An arginine projects from a largely hydrophobic helix of the target, an archaeal histone, offering a binder both a positive charge to pair with and an aliphatic stem to cover. No assay was performed: the structures and all effects on binding are a model's predictions.

Target sequence: MAIKKLKKETVQTEKKQTTPKKERKNLIIPESVAIRLFKVAGAPRVSKEARDALLNLIAKYGRDVAERAVKFSKHAKRQTITSEDIKLALE

Starting binder, a 66-residue minibinder: RIKLSKKMLKLAEKLSDVFVNGSDDDVDEVLEEIEEEAEEEGVDTEEALITAIAYAYAYNIIKANS

Computed backbone of the complex, before any changes:
Amino acid sequence: MAIKKLKKETVQTEKKQTTPKKERKNLIIPESVAIRLFKVAGAPRVSKEARDALLNLIAKYGRDVAERAVKFSKHAKRQTITSEDIKLALE
Amino acid sequence: RIKLSKKMLKLAEKLSDVFVNGSDDDVDEVLEEIEEEAEEEGVDTEEALITAIAYAYAYNIIKANS
């Protein structure tokens, strides 16, 4: 189950909270997402730390996806990234 | 890894919007729609959720950086 892998990353989330970069509200994943994912996996009560760890892993994955989608757009010689670029980056 | 169907992509795009503009209830409703669609398609629900969430977050990153 993908959820079990995410527990290995719990320790790293607290070490990075100096906020050296500018963050916008549209660059967050709501905590309800983590709550729902654990619920679907059969874990109805999960610590705040576990929820934060899960969200950080998903965010890391999403950033990797965004980077790949940018590469697809550049390869096609376009400046606008399309939903198809992101779809391809997920495959 | 799963491929997102056209229906699932529309749900993932809807998810990207409610991440920014929606309430927690709006987000949860879209996640439930994704779960239901995954069951109809016969794909793993956890993988579908994670994939759609990754799509939505990546979309919002790209939008913020453009």

The binder's second helix faced that arginine, target R36, while its third lay across a hydrophobic surface that included target L37, Y61, A66, I86 and L90. Each mutant was built from the running best and compared with it.

## Mutant 1: D28E and Y55F

Binder D28 formed a salt bridge with target R36, and binder Y55 lay against target I86 and L90. Together, D28E and Y55F gave a predicted gain in affinity, and the mutant became the running best. E28 kept the bridge and F55 added target S83, although binder Y57 lost a hydrogen bond to the backbone of target L27. Either the longer acid or the less polar ring may have helped.

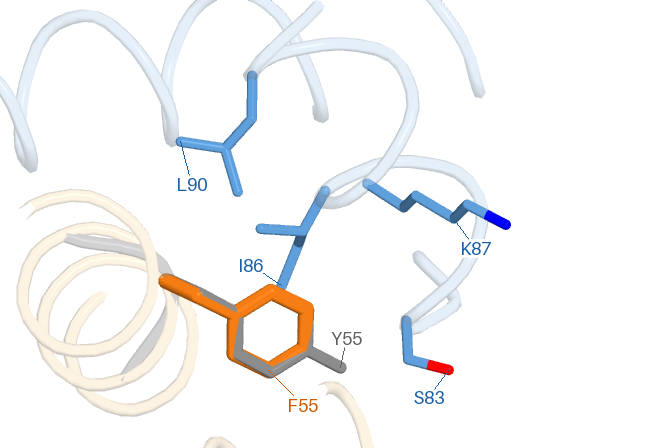
Y55F beside target S83, I86, K87 and L90, with the old side chain gray, the new one orange and target residues blue. Throughout, dashed lines are the polar contacts of just the one model drawn; the discussion ignores those that don't recur across predictions.

## Mutant 2: Y57D

Binder Y57 spread across target L27, I28, I29, A59 and G62. With Y57D, modelled engagement of the target fell sharply. The aspartate retained only I29, and binder I50 slipped off target L37. A short, charged side chain probably could not fill the space where the ring had joined a target loop to a helix.

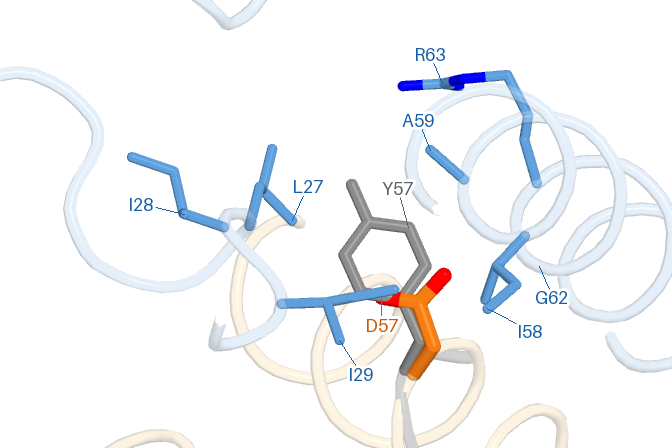
Y57D with target L27, I28, I29, A59 and G62.

## Mutant 3: V20W and I50V

Binder V20 had no persistent partner, whereas I50 rested on target L37. In the V20W and I50V variant, predicted recognition was poorer. W20 reached target N26 and V50 still met L37, but binder E28 lost its bridge to target R36. That loss or thinner packing at position 50 may have contributed; the mutations were not separated.

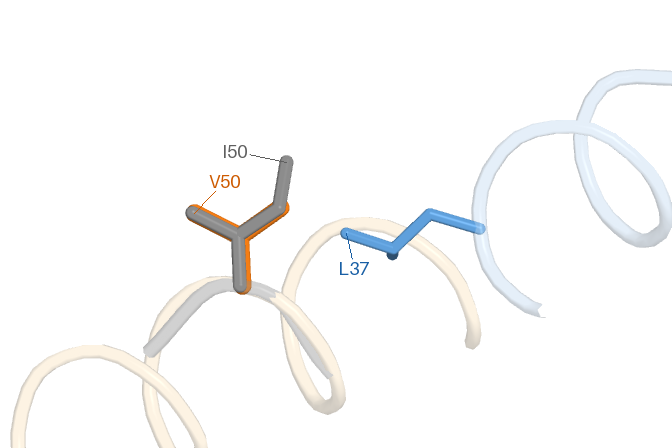
I50V beside target L37.

## Mutant 4: V20I and F55Y

V20I changed the same unengaged valine, and F55Y restored the hydroxyl to the ring lying on target S83, I86 and L90. The pair was predicted to weaken binding. I20 found no partner, Y55 kept the same neighbors, and binder Y57 regained its hydrogen bond to target L27. The contacts do not explain the decline, though it fits a preference for phenylalanine over tyrosine.

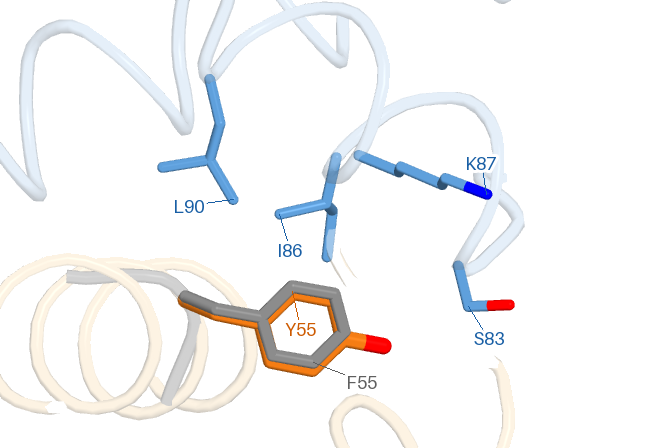
F55Y with target S83, I86, K87 and L90.

## Mutant 5: E35R and N60Q

Binder E35 was paired with target R36, and N60 only grazed target N26. E35R with N60Q brought a large predicted loss of affinity. Q60 gained a hydrogen bond to the backbone of target I28, but R35 placed a positive charge beside target R36. Repulsion in place of attraction was the likelier cause.

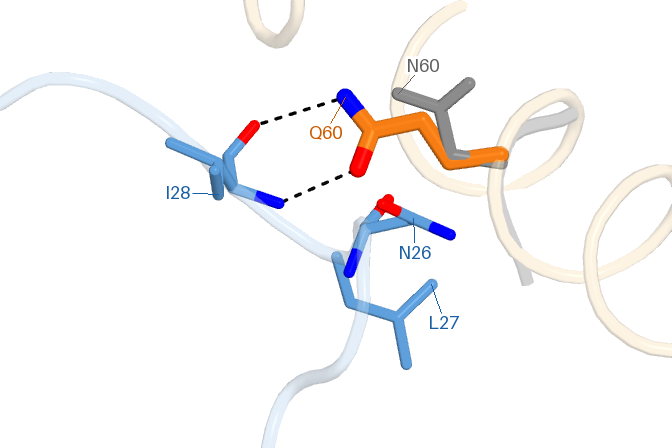
N60Q near target N26, L27 and I28.

## Mutant 6: V27R

Binder V27 sat against target P30. V27R reduced computed engagement. The arginine still touched P30, and binder D24 gained a hydrogen bond to target S32, so the contacts offer no clear explanation. A compact nonpolar group may simply suit the proline ring better.

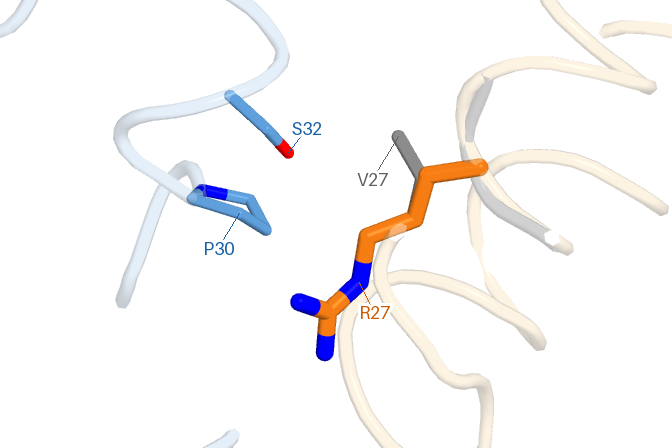
V27R near target P30 and S32, with the old binder laid onto the new pose.

## Mutant 7: K3T and A64E

Binder K3 lay against target E91, while A64 made no lasting contact. Recognition by the K3T and A64E variant was predicted to be poorer. T3 only brushed target K87 and E91, as E64 did target K25. Removing a long, positive side chain from beside an acid may have cost more than these glancing contacts returned.

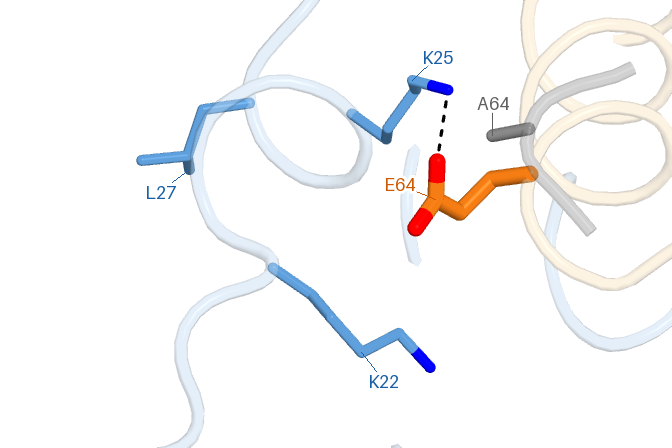
A64E near target K22, K25 and L27.

## Mutant 8: E28L and F55S

Binder E28 bridged to target R36, and F55 covered target S83, I86 and L90. E28L with F55S left predicted affinity about the same, and neither was retained. L28 packed against R36, which also lost its bridge to binder E32. S55 scarcely reached I86 and L90, but binder L4 moved onto L90. New nonpolar contacts may have offset the losses, so the ring at 55 was apparently replaceable in this combination.

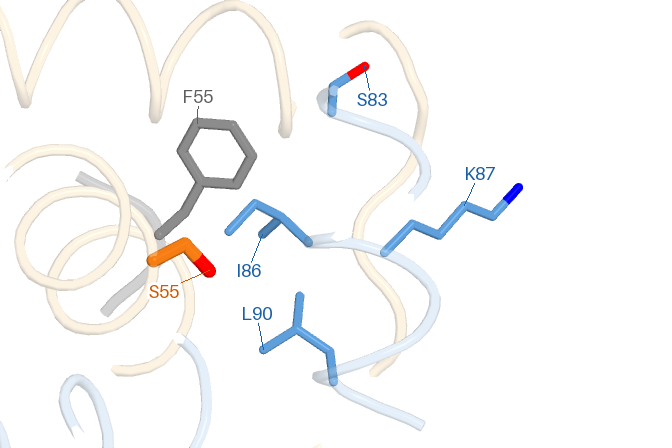
F55S with target S83, I86, K87 and L90.

## Mutant 9: E13W and I53M

Binder E13 skimmed target S83, and I53 nestled among target I29, V33 and L37. The model indicated a large loss of affinity for E13W with I53M. W13 settled on S83, while M53 exchanged I29 for target I58. Either side chain may have fitted awkwardly, but the contacts, which also grew elsewhere, do not account for the drop.

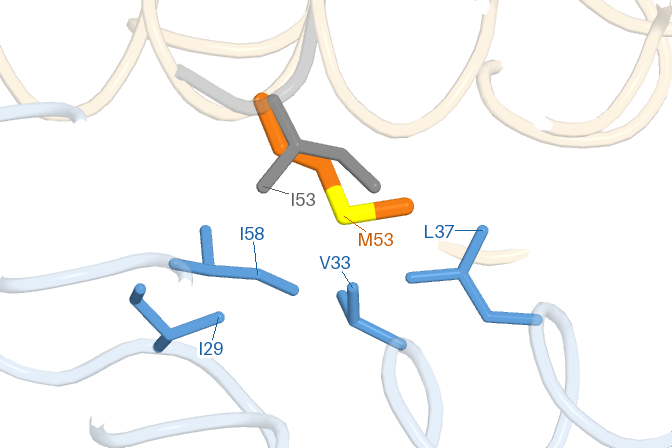
I53M among target I29, V33, L37 and I58.

## Mutant 10: L31D

Binder L31 touched target V33 and R36. L31D lowered predicted engagement. The aspartate stayed against R36 without forming a salt bridge and lost V33. Nearness to the arginine was evidently not enough for an acid; this position seemed to need nonpolar bulk.

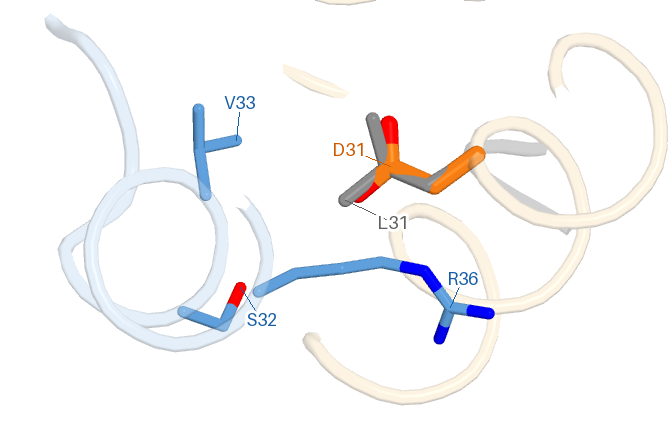
L31D beside target S32, V33 and R36.

## Mutant 11: T51E and I53S

Binder T51 rested on target L90, and I53 on target I29, V33 and L37. The T51E and I53S variant was predicted to recognize the target better and became the running best. E51 packed against target Y61 and hydrogen-bonded to it, while S53 made only faint contact with target V33 and I58. Binder E28 and L31 also reached target S32. The new bond may have helped, or the smaller serine may have let the helices reseat.

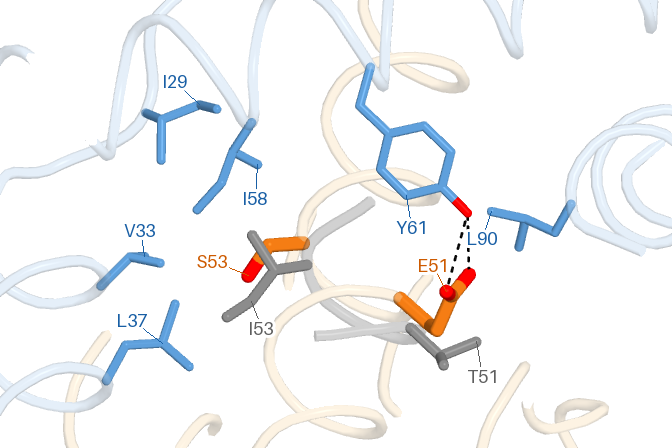
T51E and I53S with target I29, V33, L37, I58, Y61 and L90.

## Mutant 12: R1H and F19W

Binder R1 lightly touched target Y61 and L90, and F19 covered target I29, P30 and V33. R1H with F19W was predicted to make binding much weaker. H1 had no stable partner. W19 kept the old contacts and hydrogen-bonded to the backbone of target I28, while binder Y57 lost I28 and regained its bond to target L27. The larger ring may have crowded the tyrosine, although R1H could share responsibility.

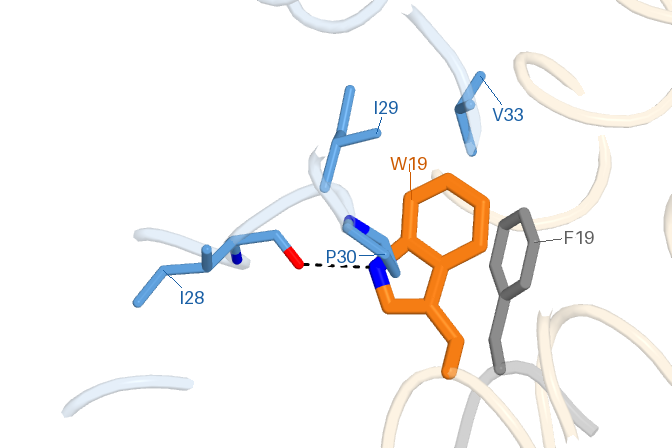
F19W against target I28, I29, P30 and V33.

## Mutant 13: E32I

Binder E32, like E28 and E35, formed a salt bridge with target R36. E32I produced a predicted gain in affinity and joined the running best. I32 packed against the arginine, the other bridges survived, and binder E35 gained target V40. With the charge already paired, covering the arginine's stem was probably worth more than another acid.

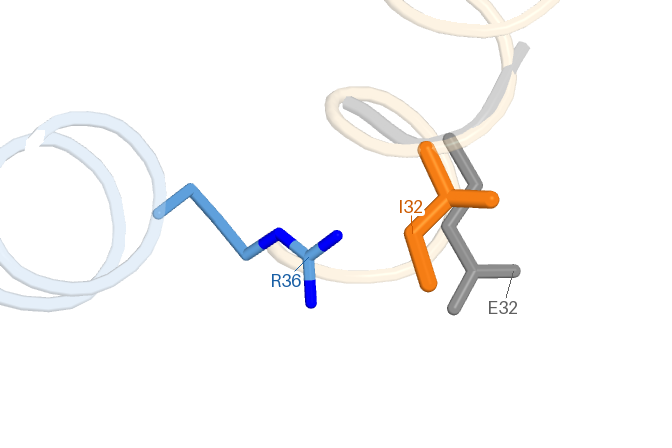
E32I beside target R36.

## Mutant 14: L9V and S66Q

Binder L9 leaned on target K87, and the terminal S66 had no regular partner. With L9V and S66Q, modelled engagement was comparable, and the running best was unchanged. V9 kept K87, Q66 grazed target Q79, T80 and I81, and binder E13 hydrogen-bonded to target S83. These peripheral changes appeared to matter little.

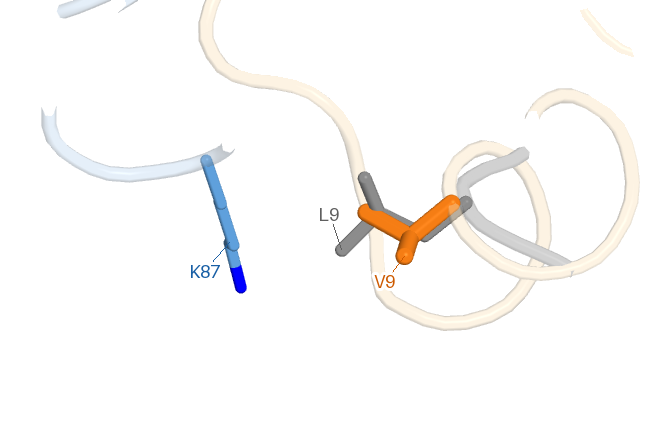
L9V beside target K87.

## Mutant 15: E51D and Y57D

Binder E51 both packed on and hydrogen-bonded to target Y61, while Y57 spanned target L27, I28, I29, A59 and G62. Predicted recognition was poorer with E51D and Y57D. D51 kept the bond but lost the packing, D57 held only I29 and G62, and binder I61 left target L27. Given mutant 2, removal of the ring could explain the decline without E51D.

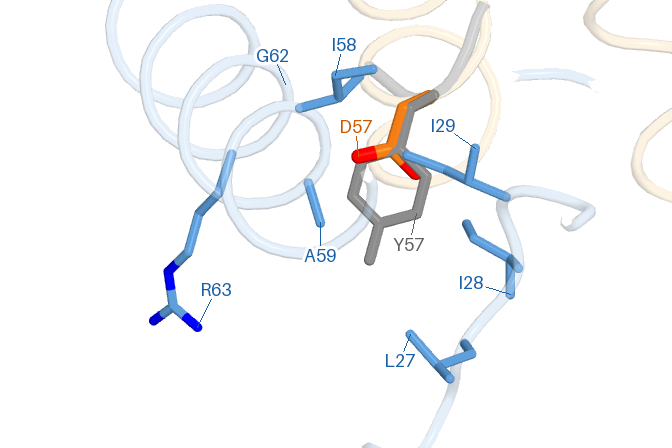
Y57D with target L27, I28, I29, A59 and G62.

## Mutant 16: A58W

Binder A58 fitted against target V65 and A66. A58W made the binder far less potent in the model. The tryptophan hydrogen-bonded to the backbone of target A59 and touched target G62, R63 and A66, but binder L9, E35 and Y57 each lost a partner. Such scattered losses suggested that the ring wedged apart closely fitted helices.

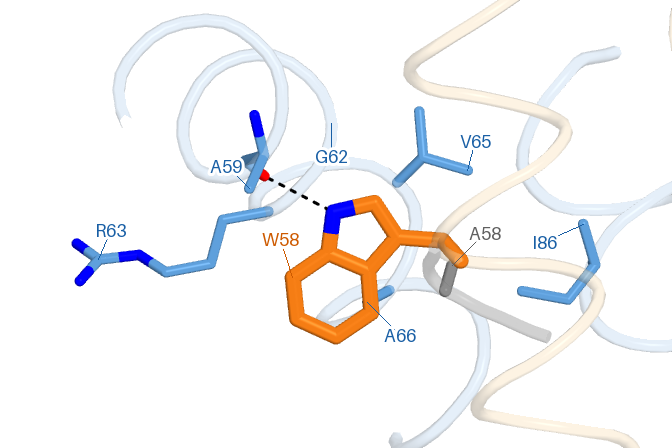
A58W among target A59, G62, R63, V65 and A66.

## Mutant 17: E35F

Binder E35 bridged to target R36 and touched target V40. E35F caused a large predicted loss of affinity. The mutant could not be placed reliably on the target, so its contacts were uncertain. Together with mutant 5, this suggested that the acid at 35 mattered far more than the one at 32.

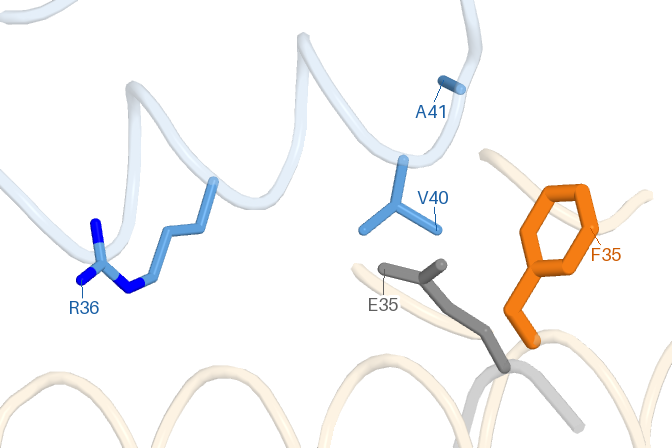
E35F with target R36, V40 and A41.

## Mutant 18: K3N and A64N

Binder K3 lay along target E91, and A64 just reached target L27. K3N with A64N diminished computed engagement. N64 hydrogen-bonded to target N26, but N3 lost its hold on the target. As in mutant 7, the missing lysine was a plausible cause, though position 64 changed both times.

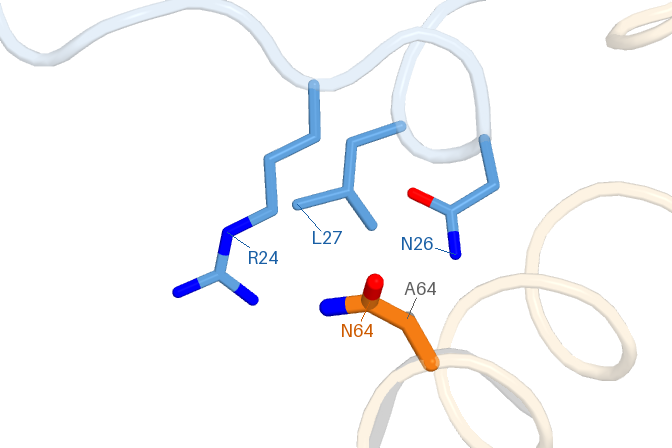
A64N near target R24, N26 and L27.

## Mutant 19: Y57D and A64K

Binder Y57 still spanned target L27, I28, I29, A59 and G62, with A64 at the edge of L27. The Y57D and A64K variant was predicted to recognize the target less well. D57 kept only I29, and K64 merely brushed target E23 and R24. Loss of the ring's broad packing was again the likely reason.

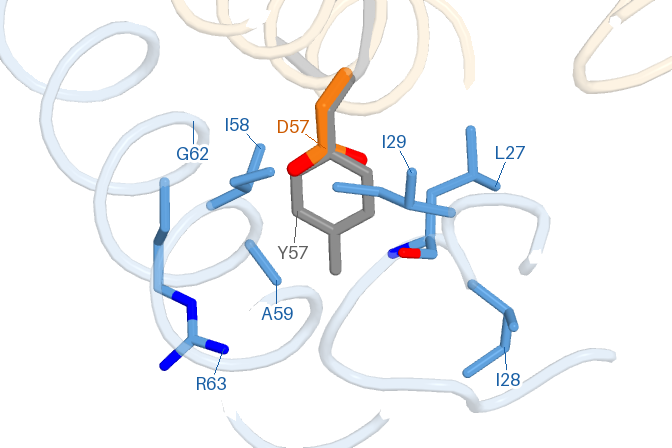
Y57D with target L27, I28, I29, A59 and G62.

## What the target asks of a binder

The best design was mutant 13, carrying D28E, E32I, T51E, I53S and Y55F. It was predicted to bind far better than the start, with a confidently modelled interface.

Final sequence: RIKLSKKMLKLAEKLSDVFVNGSDDDVEEVLIEIEEEAEEEGVDTEEALIEASAFAYAYNIIKANS

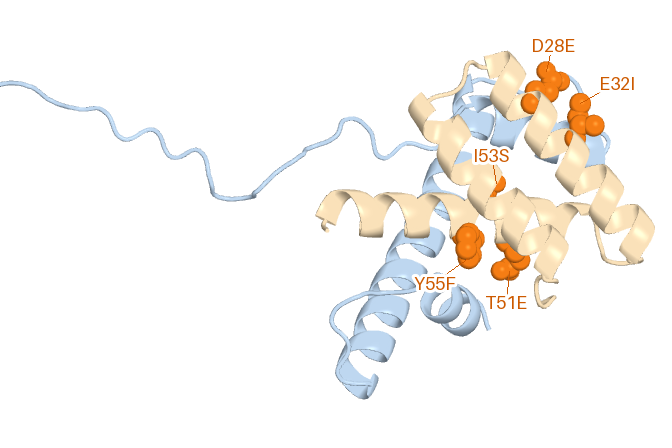
The final complex, with the target pale blue, the binder pale orange and side chains that differ from the start as orange spheres.

Around target R36, the predictions favored a mixture of charge and nonpolar cover: glutamate at binder position 35, supported by E28, with L31 and I32 alongside. On the third helix they favored tyrosine at 57, between the target's loop and helix, and a small residue at 58, against target V65 and A66. Binder E51 on target Y61, S53, F55 on target I86 and L90, and K3 beside target E91 were supported only by paired mutations. Binder F19, V27, L49, I50, I61 and I62 supplied further hydrophobic packing.

The predictions disfavored an acid at binder 31 or 57, arginine at 27, replacement of E35, and tryptophan at 58 and possibly 19. Added hydrogen bonds often came with weaker predicted binding, so the model appeared to favor them only where the surrounding fit and charge pairing were preserved.